# Substitutions at an antibody interface with a Bacillales HMA domain-containing protein

The binder, an antibody Fv, covers a surface made of helical segments, a short stretch of strand and the neighbouring loops of an HMA domain-containing protein from Bacillales. All structures and binding outcomes described here are computed predictions rather than measurements.

Target sequence: METRKVAVEGMIDQSDANKVSRALHEVWGVRHVEVNLARGEAVFSYDEHSASFIDFQQALADSGYRMNEIQ

Starting design: VH: QVQLVQSGAEVKKPGASVKVSCKASGYTSTYIYINWVRQATGQGLEWMGWMVLDGDVHGYAQKFQGRVTMTRNTSISTAYMELSSLRSEDTAVYYCAREGYSDSDGRFVGLAVWGQGTTVTVSS VL: QSVLTQPPSVSAAPGQKVTISCSGSSSNIGRIGVYWYQQLPGTAPKLLIYSNSNRLSGIPDRFSGSKSGTSATLGITGLQTGDEADYYCGTHAGRRHRVFVFGGGTKLTVL

Here is the predicted structure of the unmutated complex.
Amino acid sequence: METRKVAVEGMIDQSDANKVSRALHEVWGVRHVEVNLARGEAVFSYDEHSASFIDFQQALADSGYRMNEIQ
Amino acid sequence: QVQLVQSGAEVKKPGASVKVSCKASGYTSTYIYINWVRQATGQGLEWMGWMVLDGDVHGYAQKFQGRVTMTRNTSISTAYMELSSLRSEDTAVYYCAREGYSDSDGRFVGLAVWGQGTTVTVSS
Amino acid sequence: QSVLTQPPSVSAAPGQKVTISCSGSSSNIGRIGVYWYQQLPGTAPKLLIYSNSNRLSGIPDRFSGSKSGTSATLGITGLQTGDEADYYCGTHAGRRHRVFVFGGGTKLTVL
Repeated sequence: METRKVAVEGMIDQSDANKVSRALHEVWGVRHVEVNLARGEAVFSYDEHSASFIDFQQALADSGYRMNEIQ
Repeated sequence: QVQLVQSGAEVKKPGASVKVSCKASGYTSTYIYINWVRQATGQGLEWMGWMVLDGDVHGYAQKFQGRVTMTRNTSISTAYMELSSLRSEDTAVYYCAREGYSDSDGRFVGLAVWGQGTTVTVSS
Repeated sequence: QSVLTQPPSVSAAPGQKVTISCSGSSSNIGRIGVYWYQQLPGTAPKLLIYSNSNRLSGIPDRFSGSKSGTSATLGITGLQTGDEADYYCGTHAGRRHRVFVFGGGTKLTVL
């Protein structure tokens, strides 16, 4: 089980936050998704046997958003 | 352990709609993924789509785009699948199934918990 | 036509061994692996095997699974009349592997 916190570029309104949430939920193996529009951040947990961080990064990119991992 | 209990059998006419419920019994967390699968008599299993019980997120199989709607009532832990514009080929048993994880190694598993099925008959 | 190909039927005598194949592709079984479901007459499917070879708790060890490349196999030894059922392989497909697919099913007859 991996948990990641990321900055998400391009989230301006709730419509963006919903699209980011959907993109993260669409990756098989995801377990938790939280999107914070005000902070421009997302937190997600996943089964690393089913998915990798790159899968989530690509899912957001395909939806028009860019993620950067934060500490 | 969580169980899935579905609504009872339905008989419908062509062109009508049906709404099947799937209640997750027991204490549940915020990470419940429900899949809908149907099976016509003597046929195989056919995946219809997925939804998140604790969020407004879903995905439909292309075959059912435009006819299926998946909704939820989180306060009673219940998922719904509505199929509109019914045809005779929609006669089937409709299952909900919960994604889960293995008790033995903690991995995500596929469709680990299944409802009992809801028979929908579409006849003129 | 199903994305996952299974033989329509297999049969064997009580006490014997049978195998059920599932043929897929590099984008599904080859990447995600396979799940096996048993469906006894008149009942909902029951998950037996996940991640190719992992038995769920309570599943007897006479049920086994394996994968080689894009193909998977369910093995059943010590066949019992109660094993007579339909067996489905399943996997995840699509770009994000969120689409689930089933094989066409295999009817096991215990003679």

HC and LC mark the binder's heavy and light chains, and residues without a prefix belong to the target. Numbering is sequential along each chain and follows no antibody scheme.

In the starting model, the HC loops meet the helical residues R22, H25 and E26, the strand residues R31 and H32, and the loop residues D47 and H49. LC arginines pair with the helical D55 and D62, and both chains contact the loop residue W28.

## HC F108H

Relative to the starting design, HC F108H is predicted to make the Fv an equivalent binder. In CDR-H3, the histidine keeps the phenylalanine's backbone hydrogen bond to D47, rests against W28, R31 and D47, and hydrogen-bonds to R31. HC Y101 meanwhile loses its packing against R31, which may offset these gains. The starting design remains the current lead.

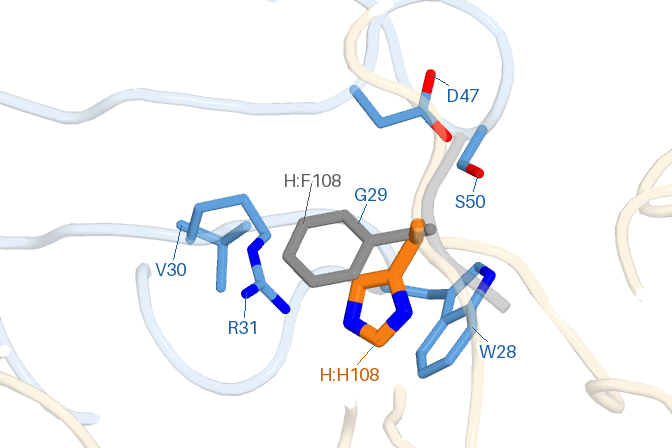
HC F108H, with the old side chain in gray, the new one in orange, and target residues including W28, R31 and D47 in blue. Here and below, any dashes link polar atoms that lie close in one sampled model; the text follows the consensus of the predictions, so the two can differ.

## HC V109I + LC H92Y

Variant HC V109I + LC H92Y behaves in the model as a severely compromised binder. Beforehand, HC V109 in CDR-H3 has no consistent target contact, while LC H92 in CDR-L3 lies against W28. The variant cannot be placed reliably on the target, so contacts do not explain the loss. The pair is discarded.

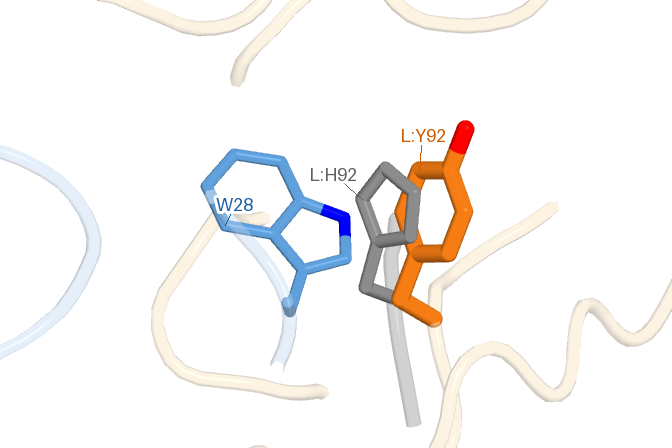
LC H92Y beside target W28.

## HC Y31Q + HC Y101T

The HC Y31Q + HC Y101T variant is predicted to bind the target better. In CDR-H1, HC Y31 packs against R31 and H32 and hydrogen-bonds to H32. The glutamine still lies against H32, but forms a main-chain hydrogen bond with the R31 backbone and also bonds to the V33 backbone. In CDR-H3, the threonine only grazes R31, against which the tyrosine had packed.

HC T30 and HC Y33 also gain packing against R31, suggesting that smaller side chains let CDR-H1 settle along the strand. The separate contributions are unresolved, and both substitutions enter the current lead.

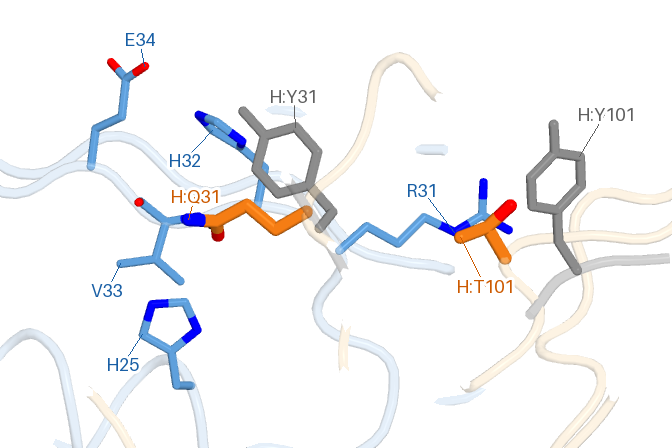
HC Y31Q + HC Y101T with target H25, R31, H32 and V33.

## HC F108D

The next substitution is HC F108D, and the result is a predicted tighter binder than the current lead. Aspartate preserves the packing against W28 and the backbone hydrogen bond to D47, while adding a hydrogen bond to W28 and a salt bridge with R31. LC Y35 also gains a hydrogen bond to W28. A carboxylate can accept a bond from an indole and complement an arginine, which plausibly explains its advantage over phenylalanine and histidine. It is carried forward.

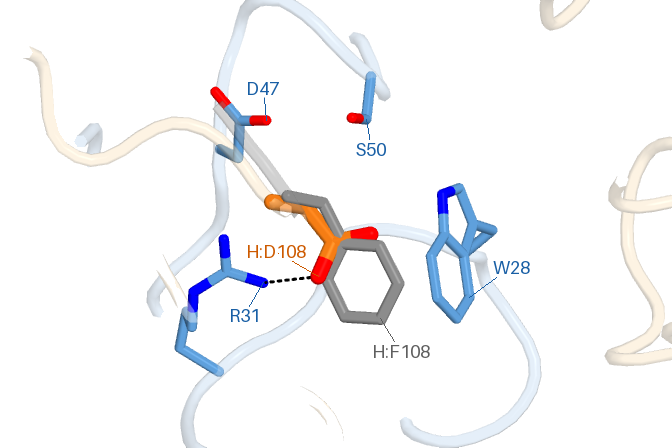
HC F108D among target W28, R31, D47 and S50.

## LC H92Y + LC H97P

If the binder takes on LC H92Y + LC H97P, its engagement with the target is expected to be enhanced. The tyrosine lies against W28 as the histidine did. Proline gives up the hydrogen bond that LC H97 makes to E26 in the current lead, and LC R96 gains contact with V27, although HC E99 and HC D108 lose some packing.

Proline may stiffen CDR-L3 in a useful shape. Because LC H92Y fares badly beside HC V109I in the starting design, the accompanying residues appear to matter. Both LC substitutions join the current lead.

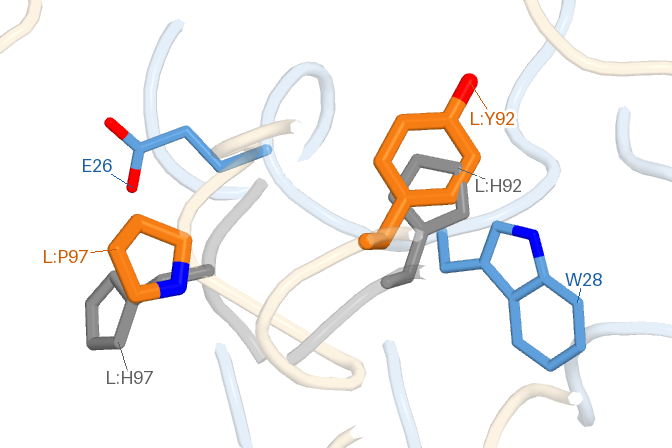
LC H92Y + LC H97P with target E26 and W28.

## HC D108A + LC Y92M

Relative to the current lead, HC D108A + LC Y92M makes the Fv a poorer predicted binder. With alanine, the aspartate's hydrogen bonds to W28 and D47 disappear. Methionine maintains the tyrosine's contact with W28, but LC I32 loses its own. The missing polar bonds are a likely, though not isolated, cause, and the lead is unchanged.

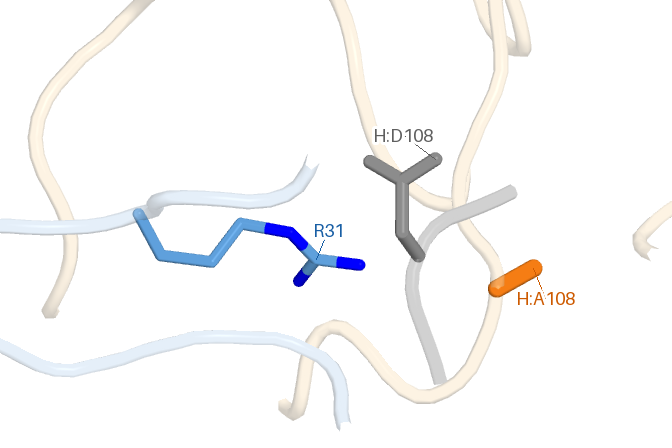
HC D108A near target R31, with the previous binder superimposed on the new pose.

## HC W50H

Variant HC W50H is modelled as a greatly compromised binder and is rejected. The CDR-H2 tryptophan covers H25 and E26, whereas the histidine variant yields no dependable complex. The smaller, more polar ring probably cannot replace the broad surface that the indole offers this helix.

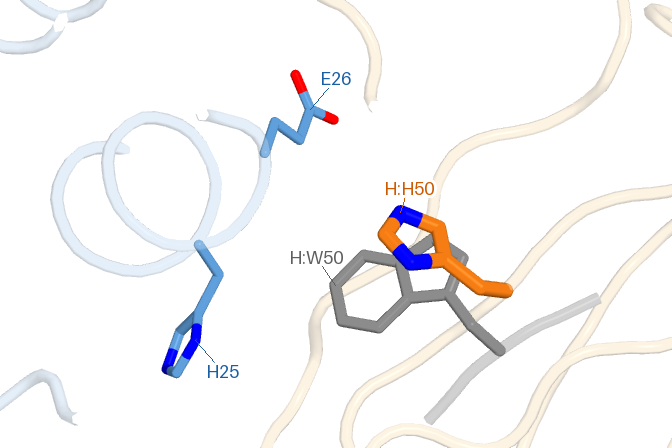
HC W50H beside target H25 and E26.

## HC D108R + LC R96Y

The HC D108R + LC R96Y variant is predicted to bind far worse. Arginine exchanges the aspartate's hydrogen bonds for packing against W28 and a bond to the V30 backbone, and may repel R31. The tyrosine retains contact with V27, Q58 and A59, but reduces the D62 salt bridge to a hydrogen bond. Both changes plausibly erode charge complementarity, and neither is kept.

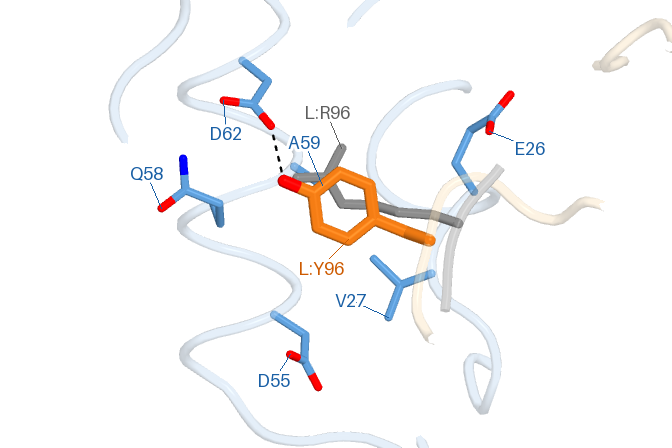
LC R96Y with target V27, Q58, A59 and D62.

## HC Q31H + HC R107Y

With HC Q31H + HC R107Y under evaluation, the computed result is a looser binder than the current lead. Histidine loses the glutamine's hold on R31, H32 and V33, while tyrosine lies against H49 much as arginine does. The lost strand contacts are therefore the likelier explanation. The lead stands.

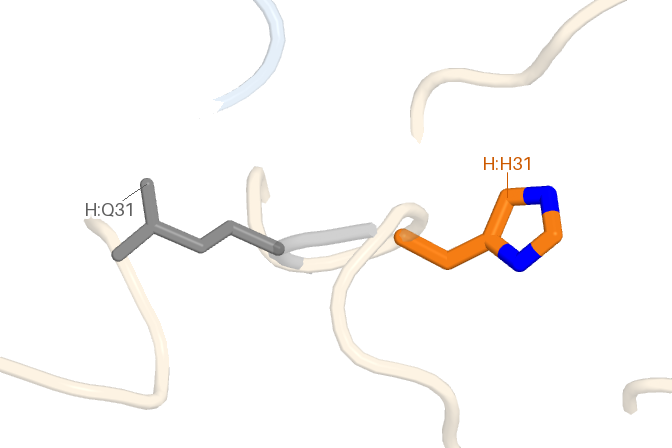
HC Q31H, with the previous binder superimposed on the new pose and no target residue near enough to draw.

## HC R107T + LC R95S

If the binder acquires HC R107T + LC R95S, its engagement is expected to be severely impaired. Threonine only brushes H49, against which the arginine had packed. Serine preserves the main-chain hydrogen bond with W28 but loses the salt bridge to D55. These short side chains seem to lack the reach or charge required, and the pair is dropped.

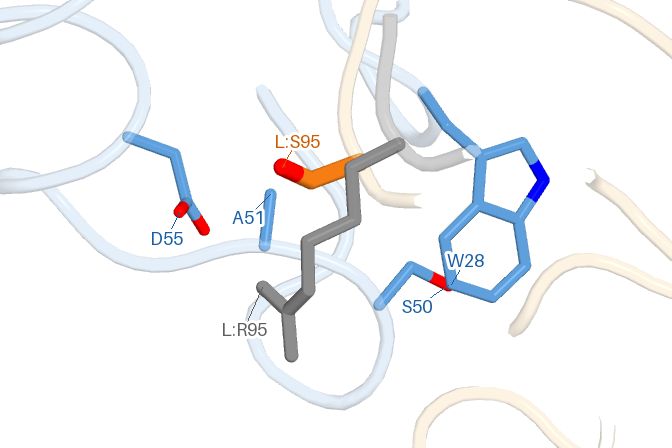
LC R95S with target W28, S50, A51 and D55.

## HC G100Q

Compared with the current lead, HC G100Q gives a poorer predicted binder and is not retained. Neither glycine nor glutamine makes a persistent target contact from this CDR-H3 position, so the contacts leave the decline unexplained.

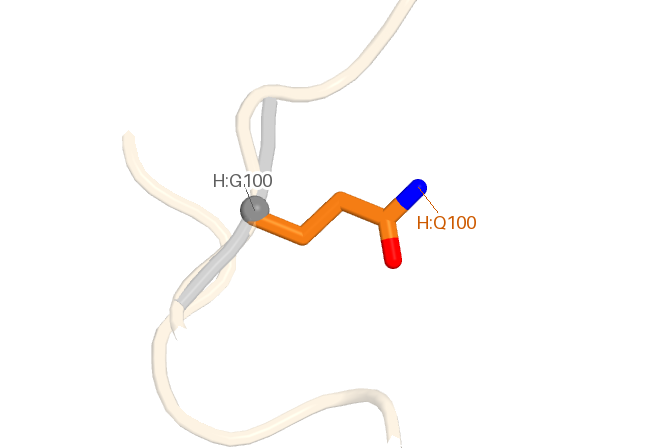
HC G100Q, with no target residue near enough to draw.

## HC Q31M + HC Y33E

Variant HC Q31M + HC Y33E behaves as a badly compromised binder in the prediction. In the lead, HC Q31 bonds to the strand backbone, and HC Y33 hydrogen-bonds to H25 while packing against H25, V30 and R31. No reliable arrangement emerges for the variant. Loss of the amide, loss of the ring or the added charge could each contribute, and the pair is set aside.

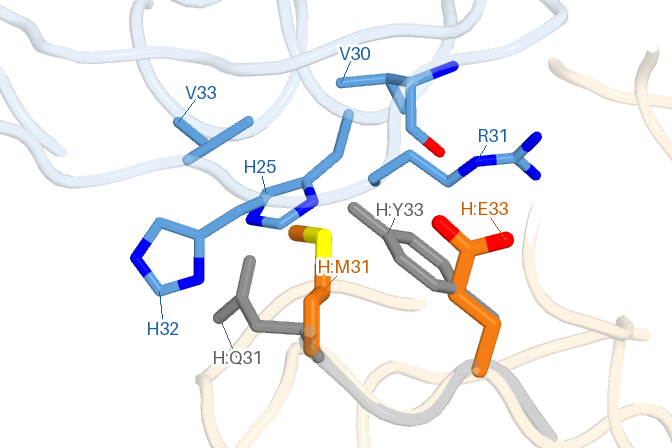
HC Q31M + HC Y33E laid onto the earlier design's pose, with target H25, V30, R31, H32 and V33.

## HC Y33R + LC P97E

The HC Y33R + LC P97E variant is computed to bind much worse. Arginine hydrogen-bonds to H25 and the V30 backbone but lacks the tyrosine's packing, and HC Q31 loses its main-chain bond with R31. Glutamate, like proline, scarcely reaches E26. A disturbed CDR-H1 or a more flexible, more acidic CDR-L3 could be responsible. Neither substitution is adopted.

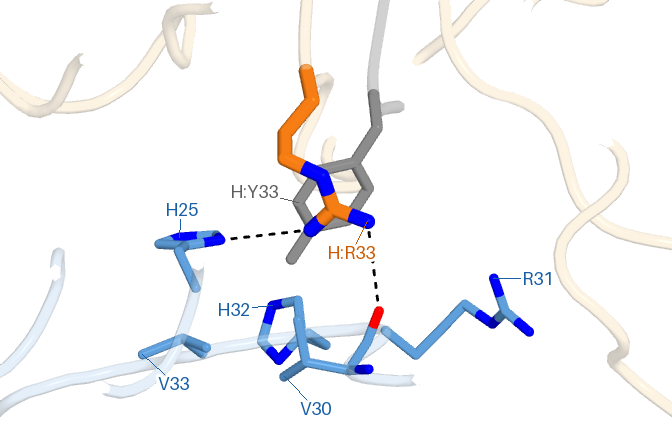
HC Y33R with target H25, V30 and R31.

## HC T101L + LC R98L

For HC T101L + LC R98L, the prediction is a far looser binder than the current lead. HC T101 hydrogen-bonds to R31 in the lead, while LC R98 bonds to the H25 backbone and lies along E26. Leucine side chains cannot form such bonds, which may be why no trustworthy complex is obtained. The lead is retained.

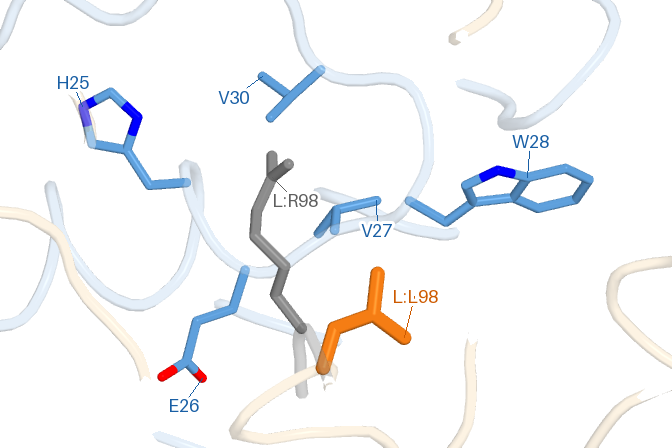
LC R98L laid onto the earlier design's pose, with target H25, E26 and W28.

## HC G100L

If the binder takes on HC G100L, its engagement is expected to be preserved. Leucine, like glycine, makes no stable target contact, although HC D108 loses its backbone bond to D47. Bulk alone therefore seems unlikely to explain the glutamine result. With no clear gain, the lead keeps glycine.

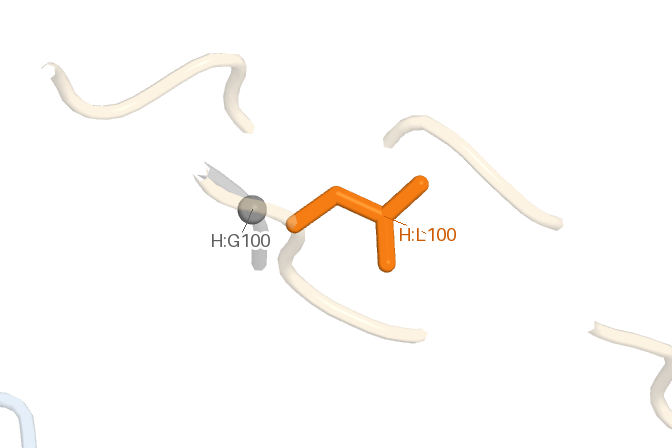
HC G100L, with no target residue close enough to show.

## HC G100R + LC Y35F

Relative to the current lead, HC G100R + LC Y35F makes a much poorer predicted binder. Arginine, like glycine, finds no steady partner on the target, while the CDR-L1 phenylalanine packs against W28, which the tyrosine only skims. Elsewhere, HC D108 comes close to the like-charged D47, and HC T30 and HC Q31 lose contacts with R31. These shifts may outweigh the added packing, and the pair is rejected.

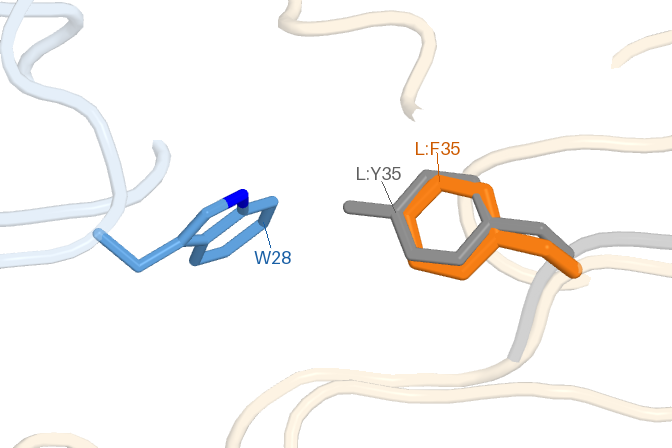
LC Y35F beside target W28.

## HC Y31Q + HC Y101T + HC F108D + LC H92Y + LC H97P

The best design overall combines these substitutions. Its interface is modelled with confidence, and it is predicted to bind far better than the starting design.

Final design: VH: QVQLVQSGAEVKKPGASVKVSCKASGYTSTQIYINWVRQATGQGLEWMGWMVLDGDVHGYAQKFQGRVTMTRNTSISTAYMELSSLRSEDTAVYYCAREGTSDSDGRDVGLAVWGQGTTVTVSS VL: QSVLTQPPSVSAAPGQKVTISCSGSSSNIGRIGVYWYQQLPGTAPKLLIYSNSNRLSGIPDRFSGSKSGTSATLGITGLQTGDEADYYCGTYAGRRPRVFVFGGGTKLTVL

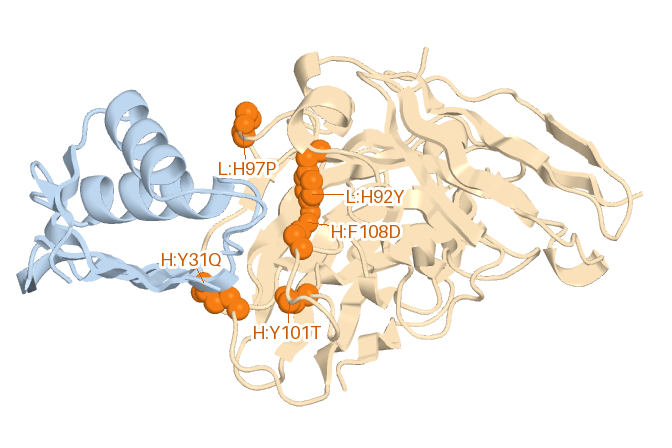
The whole final complex, with the target in pale blue, the binder in pale orange and the substituted side chains as orange spheres.

Along the R31–V33 strand, the predictions favor polar residues that permit backbone pairing, namely HC Q31 together with HC T101. Beside H25 and E26 they favor the large aromatic HC W50 and, on evidence from paired substitutions, HC Y33 and the long, basic LC R98. At W28, the clearest preference is for the small, acidic hydrogen-bond acceptor HC D108, while LC Y92 supplies packing in the company of LC P97. Arginines appear best kept as LC R95 and LC R96, facing D55 and D62, and HC R107 provides the reach to H49.

The predictions disfavor histidine in place of HC W50, glutamine and possibly arginine in place of HC G100, and combinations that remove complementary charges or disrupt pairing with the strand. Additional contacts alone do not ensure better predicted binding.